# Fitting a nanobody to a bacterial GAF domain

A protein surface that mixes hydrocarbon with charged and polar groups poses a double problem. A binder has to cover the greasy parts closely enough to displace water, yet leave no polar group buried without a partner. The site studied here, on a GAF domain-containing protein from Pseudomonadota, was such a mixture, assembled from helix, strand and loop.

Target sequence: MSQKSGAKFYVSDNSDDCESVAAQAWSSNQAIIVDNLPLINANQKRSRDISTYATKTYCAKEMVEKYVNDSRPLPRSIAAIPVMVKGEIWGVVVLDSRSPNGVTSESVIHYELTVALIGQLLEKAK

The binder was a 114-residue nanobody (VHH), numbered sequentially along its chain rather than by an antibody scheme.

Starting sequence: QVQLVESGGGLVQVGGSLRLSCVVSGSIPDINIIGWYRQAPGKRREMVADIGFFGVTNYAGSVKGRFTISRDNAKKTSYLQMNNVKPEDTGVYYCRLYGIDDYWGQGTQVTVSS

All structures and binding changes came from a computational model's assessment of predicted interfaces, and none was measured. Each candidate was built on the best design so far, called the working design. At first this was the starting nanobody, which the model could not place on the target with confidence.

## Candidate 1

The changes were histidine in place of Gly52 and isoleucine in place of Phe54, both in the binder's CDR2 loop. Predicted binding by this variant trailed that of the working design. Neither sequence had a reliable placement, so contacts could not explain the difference. Both changes were dropped.

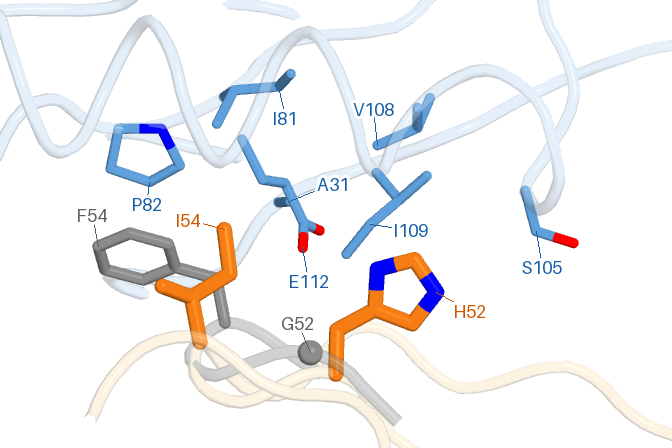
His52 and Ile54 near target Ala31, Pro82, Ile109 and Glu112, with old side chains gray, new ones orange and target residues blue. These views use one predicted model apiece and draw its polar contacts as dashes; the text counts only contacts that most of the models share.

## Candidate 2

Phenylalanine went in place of Ile33 in CDR1, and lysine in place of Ile51 in CDR2. Predicted binding went down. The pair added bulk at one position and charge at the other, but with the complex still uncertain, neither could be blamed. The starting sequence stayed.

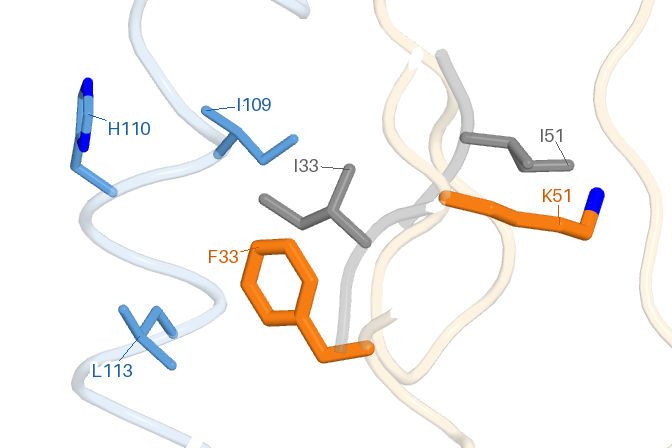
The Phe33 and Lys51 changes beside target Ile109, His110 and Leu113.

## Candidate 3

This candidate had isoleucine in place of Asp30 in CDR1 and tryptophan in place of Phe54 in CDR2. Benchmarked against the working design, it ranked higher for predicted binding.

A credible complex now appeared. Trp54 lay against the target's loop residues Asn29, Gln30 and Ala31, strand residues Pro82, Met84 and Ile89, and helical Glu112. Ile30 just grazed target Met84. An indole offers a broad nonpolar face and a polar NH, which plausibly suited this mixed patch, although its effect was not separated from that of Ile30. Both changes were carried forward.

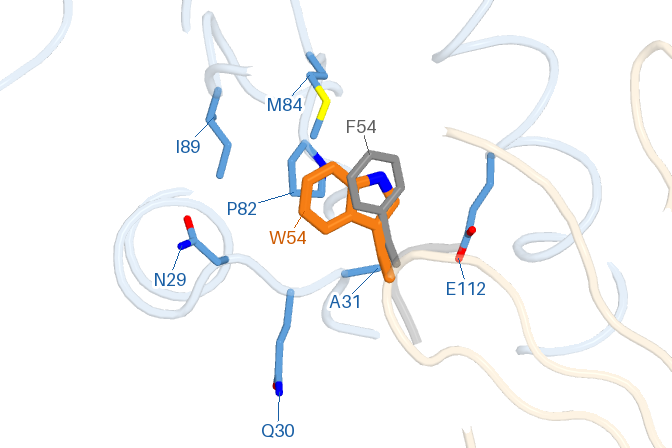
Tryptophan in place of Phe54 among target Asn29, Gln30, Ala31, Pro82, Met84, Ile89 and Glu112.

## Candidate 4

CDR2 received tyrosine in place of Asp50 and aspartate in place of Ile51. Predicted binding fell far behind that of the working design. The original residues had only brushed target Ile109, yet the variant could no longer be placed reliably. Position 51 usually faces the nanobody core, so a charge there may have unsettled the loop, though the larger Tyr50 could also have interfered. Neither was kept.

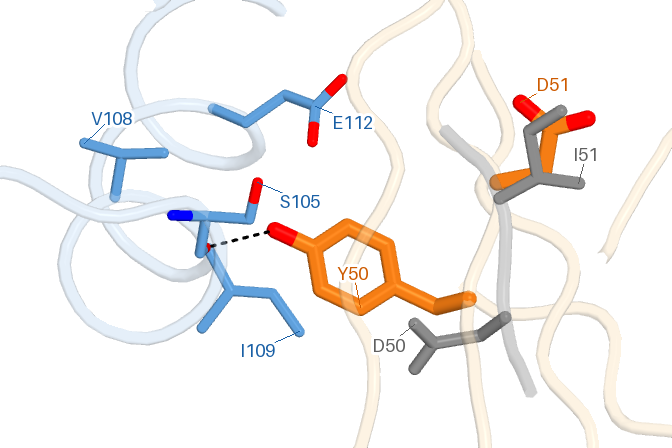
The Tyr50 and Asp51 changes near target Ser105, Val108, Ile109 and Glu112.

## Candidate 5

The only change was asparagine in place of Phe53 in CDR2. Predicted binding went down sharply. Phe53 had rested its ring on target Met84 while its backbone hydrogen-bonded to target Glu112, and with asparagine no dependable complex remained. Asparagine has the same backbone groups, so the likelier loss was the aromatic ring against the methionine. Phe53 was retained.

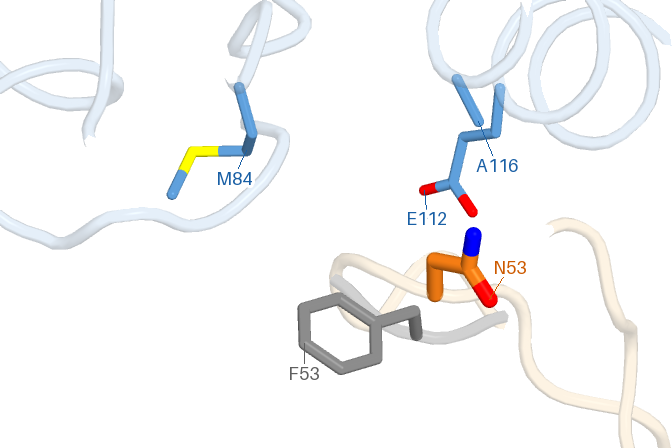
Asparagine in place of Phe53, with target Met84, Glu112 and Ala116.

## Candidate 6

Threonine in place of Asp50 was paired with proline in place of Thr57, both in CDR2. Against the working design, the variant ranked far lower for predicted binding. Asp50 had been at the margin of target Ile109, and the backbone of Thr57 had hydrogen-bonded to target Ser105. The variant's placement was uncertain. Proline lacks an amide hydrogen and restricts the chain, so it may have disturbed that bond, but Thr50 remained a suspect. Both were discarded.

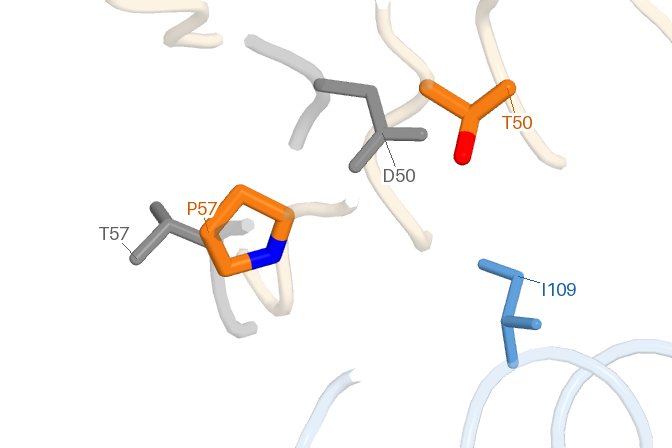
The Thr50 and Pro57 changes, with target Ile109.

## Candidate 7

CDR2 carried serine in place of Phe53 and tyrosine in place of Asn58. Predicted binding trailed that of the working design by a wide margin, and the model lost confidence in the complex. Asn58 had hydrogen-bonded to the backbone of target Ser105 and Glu106 and lain against the latter. Serine, like asparagine in candidate 5, removed the ring from target Met84, which may have been enough to explain the result. Neither change survived.

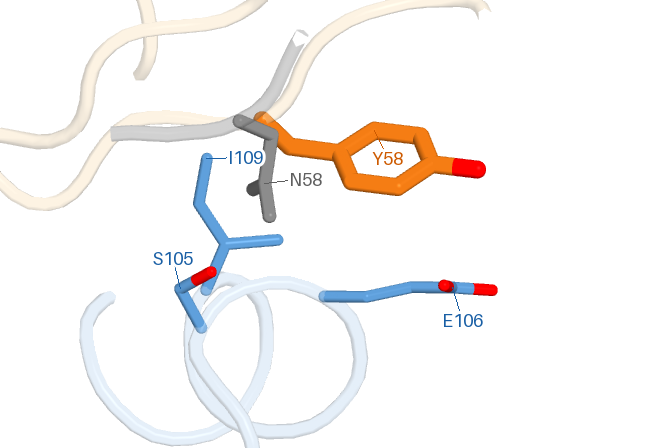
Tyrosine in place of Asn58, near target Ser105, Glu106 and Ile109.

## Candidate 8

Asparagine went in place of Gly52 in CDR2. Predicted binding dropped steeply. The glycine had sat just within reach of target Ile109 and Glu112, whereas the variant had no trustworthy placement. A side chain here probably crowded the target helix or opposed a backbone shape that glycine permits. Either would also fit the histidine in candidate 1. Gly52 stayed.

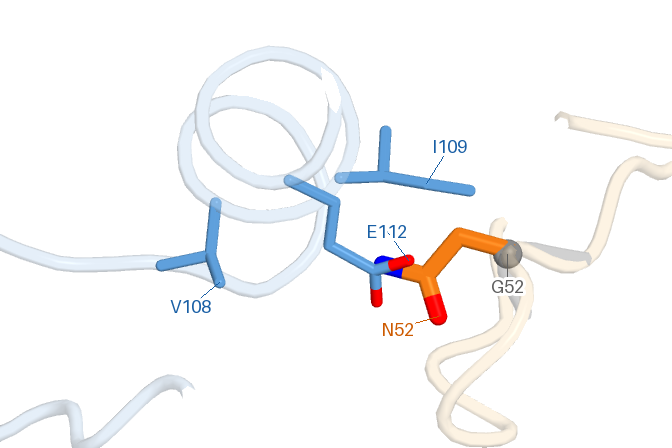
Asparagine in place of Gly52, overlaid on the earlier design's pose beside target Val108, Ile109 and Glu112.

## Candidate 9

The changes were lysine in place of Ile33 in CDR1 and tyrosine in place of Gly52 in CDR2. Benchmarked against the working design, the variant ranked much lower for predicted binding. Ile33 had nestled against target Ile109 and Leu113, with Gly52 skimming the same helix, and now no convincing complex formed. A charge facing hydrocarbon, or a ring where there had been no side chain, could each have caused this. Both were rejected.

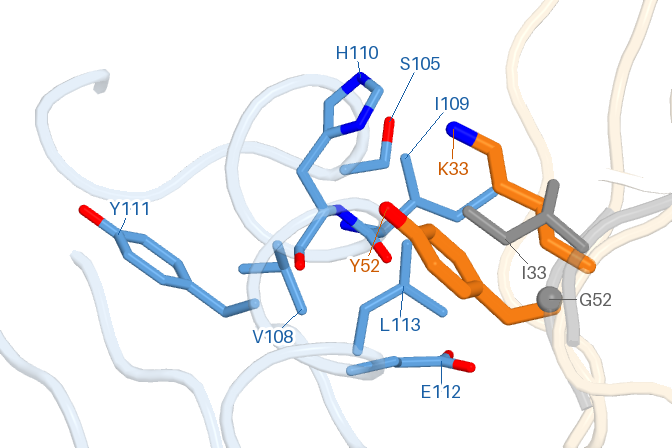
Lys33 and Tyr52 overlaid on the earlier design's pose, with target residues including Ile109, Glu112 and Leu113.

## Candidate 10

Arginine in place of Thr57 came with tyrosine in place of Asn58, both in CDR2. Predicted binding resembled that of the working design. Arg57 preserved the backbone hydrogen bond to target Ser105. Tyr58 gave up the asparagine's bonds to the target backbone but hydrogen-bonded to Glu106 and still lay against it. Tyrosine was thus tolerable in this pairing, pointing further to Ser53 in candidate 7. The working design was left unchanged.

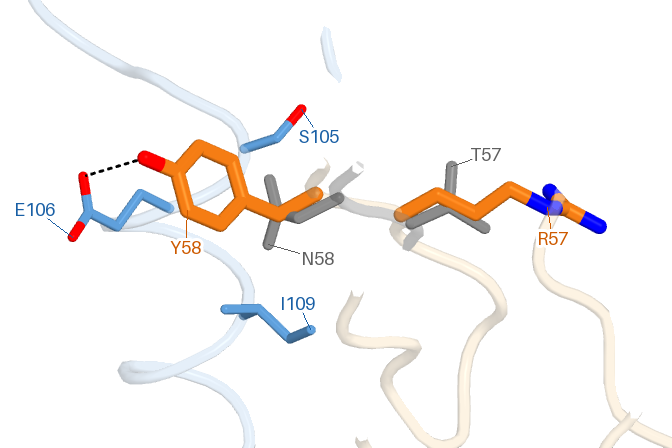
The Arg57 and Tyr58 changes beside target Ser105, Glu106 and Ile109.

## Candidate 11

This variant had methionine in place of Ile33 in CDR1 and serine in place of Trp54 in CDR2. Predicted binding went down heavily, with no reliable complex. Serine could hardly cover the patch that the indole had spanned, from target Asn29 to Met84 and Glu112. That seemed the likelier cause, although methionine may also have fitted target Ile109 and Leu113 less well than isoleucine had. Neither was adopted.

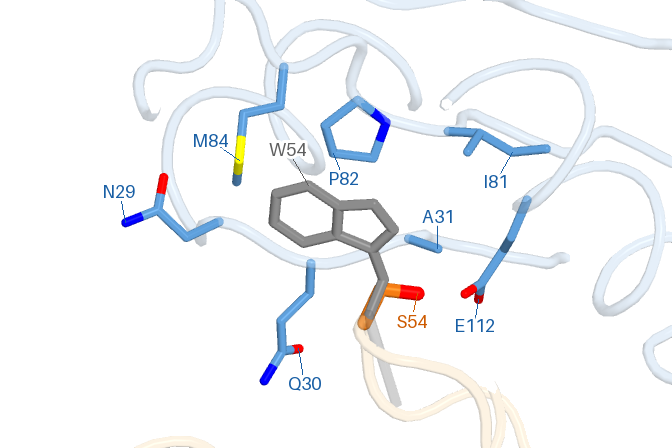
Serine in place of Trp54, overlaid on the earlier design's pose near target Asn29, Ala31, Pro82, Met84 and Glu112.

## Candidate 12

The single change was phenylalanine in place of Thr57 in CDR2. Set against the working design, it ranked higher for predicted binding. The threonine's backbone hydrogen bond to target Ser105 gave way to only a glancing contact with that residue, so the contacts did not explain the gain. Phe57 was carried forward.

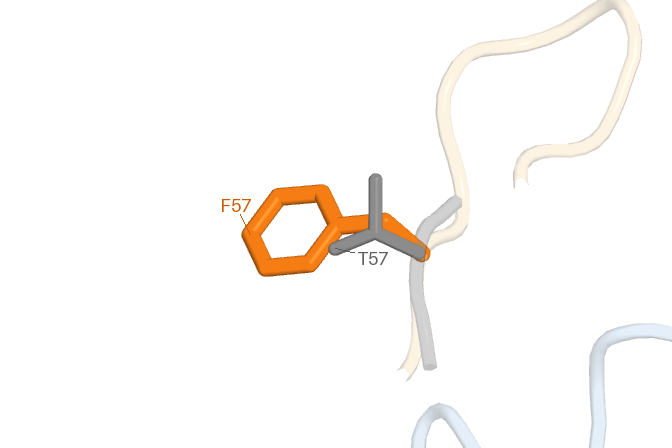
Phenylalanine in place of Thr57, with no target residue close enough to be drawn.

## Candidate 13

Valine went in place of Ile28 in CDR1, and alanine in place of Asn58 in CDR2. Predicted binding surpassed that of the working design.

Position 28 had no steady target contact before or after. Asn58 had been hydrogen-bonded to target Ser105 and to the backbone of Ser105 and Glu106, whereas Ala58 simply rested on Glu106. Elsewhere, binder Val56 gained packing on target Val108 and a backbone hydrogen bond to Glu112, and binder Tyr98 gained a hydrogen bond to target His110. Binder Asp50 lost its packing on target Ile109. The smaller residue at 58 may have let the loop settle differently along the helix, though Val28 could have contributed indirectly. Both changes were kept.

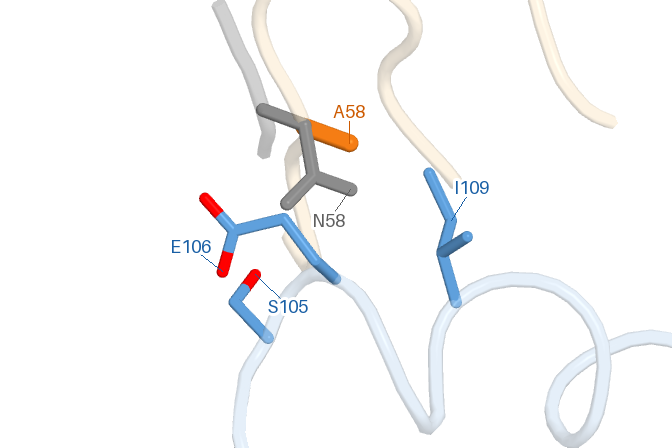
Alanine in place of Asn58, with target Ser105, Glu106 and Ile109.

## Candidate 14

CDR3 received glutamine in place of Ile100. Predicted binding went up. The isoleucine had made no lasting target contact, while the glutamine lightly touched target Gln120, and binder Ile31 gained packing on target Met84. An amide probably suited this polar edge better than unused hydrocarbon, though no hydrogen bond was seen there. Gln100 joined the working design.

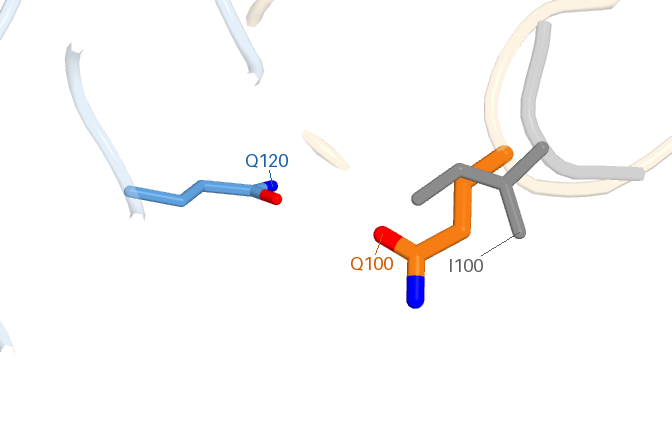
Glutamine in place of Ile100, beside target Gln120.

## Candidate 15

Valine in place of Phe57 in CDR2 was combined with glutamate in place of Gly99 in CDR3. Benchmarked against the working design, the variant ranked lower for predicted binding. By this stage Phe57 both packed on target Ser105 and bonded to it through the backbone, and valine kept only the bond. Glu99, like the glycine, hardly reached target Leu113. Lost ring contact or a charge near leucine could have been responsible. Both changes were dropped.

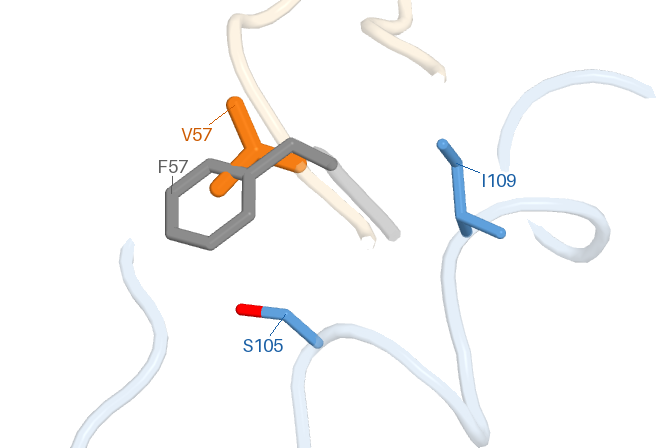
Valine in place of Phe57, near target Ser105 and Ile109.

## Candidate 16

Glycine went in place of Asn32 in CDR1. Predicted binding lagged far behind that of the working design. Both residues made only slight contact with target Leu113, and the losses appeared next door. Binder Ile30 came away from target Met84, and binder Ile31 from Met84 and Ala116. Asn32 probably held the loop in a shape that presented those isoleucines, which flexible glycine did not maintain. The asparagine stayed.

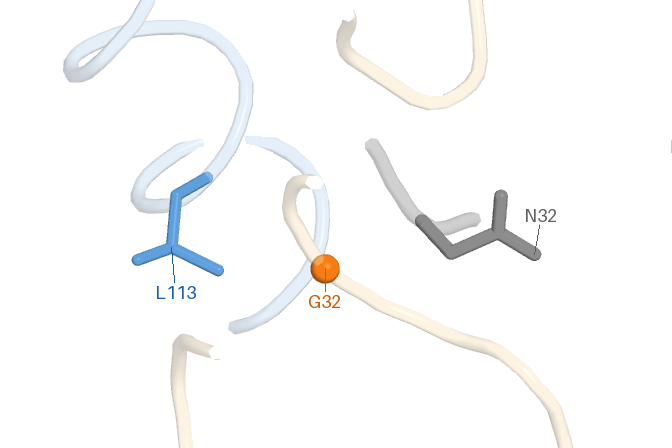
Glycine in place of Asn32, with target Leu113.

## Candidate 17

The changes were methionine in place of Ile34 in CDR1 and tyrosine in place of Phe53 in CDR2. Predicted binding went up. Neither residue at 34 touched the target steadily. Tyr53 kept the packing on target Met84 and the backbone hydrogen bond to Glu112, consistent with a preference for a ring there. These unchanged contacts did not explain the improvement or assign it to either change. Both were kept.

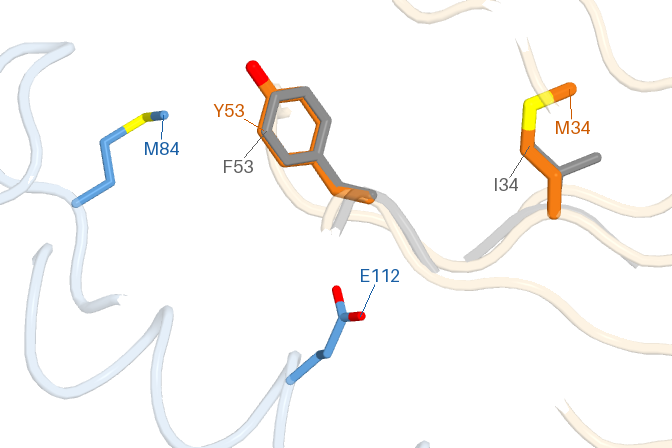
The Met34 and Tyr53 changes, with target Met84 and Glu112.

## The final design

Candidate 17 was the best overall, with a confidently modelled interface and far better predicted binding than the start. It carried the new residues Val28, Ile30, Met34, Tyr53, Trp54, Phe57, Ala58 and Gln100.

Final sequence: QVQLVESGGGLVQVGGSLRLSCVVSGSVPIINIMGWYRQAPGKRREMVADIGYWGVFAYAGSVKGRFTISRDNAKKTSYLQMNNVKPEDTGVYYCRLYGQDDYWGQGTQVTVSS

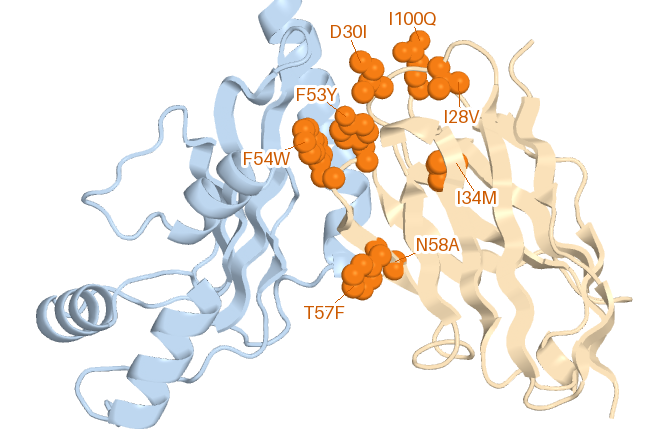
The whole final complex, with the target pale blue, the binder pale orange and side chains that differ from the start as orange spheres.

## What this target wants from a binder

The predictions favored an interface centred on CDR2, with aromatic rings at binder positions 53 and 54. Tyr53 covered target Met84, while Trp54 filled the patch of Asn29, Gln30, Ala31, Pro82, Met84, Ile89 and Glu112 and hydrogen-bonded to the backbone of Ala31 and Pro82. Target Glu112 was met by the backbone of binder residues 53 to 56, suggesting that loop shape mattered alongside side-chain chemistry.

Along the target helix, the model favored glycine at binder position 52, Val56 against Val108 and Ile109, a ring at 57 by Ser105, and a small residue at 58 against Glu106 and Ile109. CDR1 supplied branched hydrocarbon: Ile30 and Ile31 on target Met84, Ile31 also on Ala116, and Ile33 on Ile109, His110 and Leu113, with Asn32 apparently supporting the loop. Polar residues completed the interface. Framework Lys64 formed a salt bridge with target Glu106, Tyr98 hydrogen-bonded to target His110, and glutamine was preferred to isoleucine at 100.

The clearest things to avoid in the predictions were a small polar residue at binder position 53, a side chain at 52 and glycine at 32. Shrinking Trp54, putting charge at 33 or 51, and introducing proline at 57 also looked unfavorable, though each was tried only alongside another change.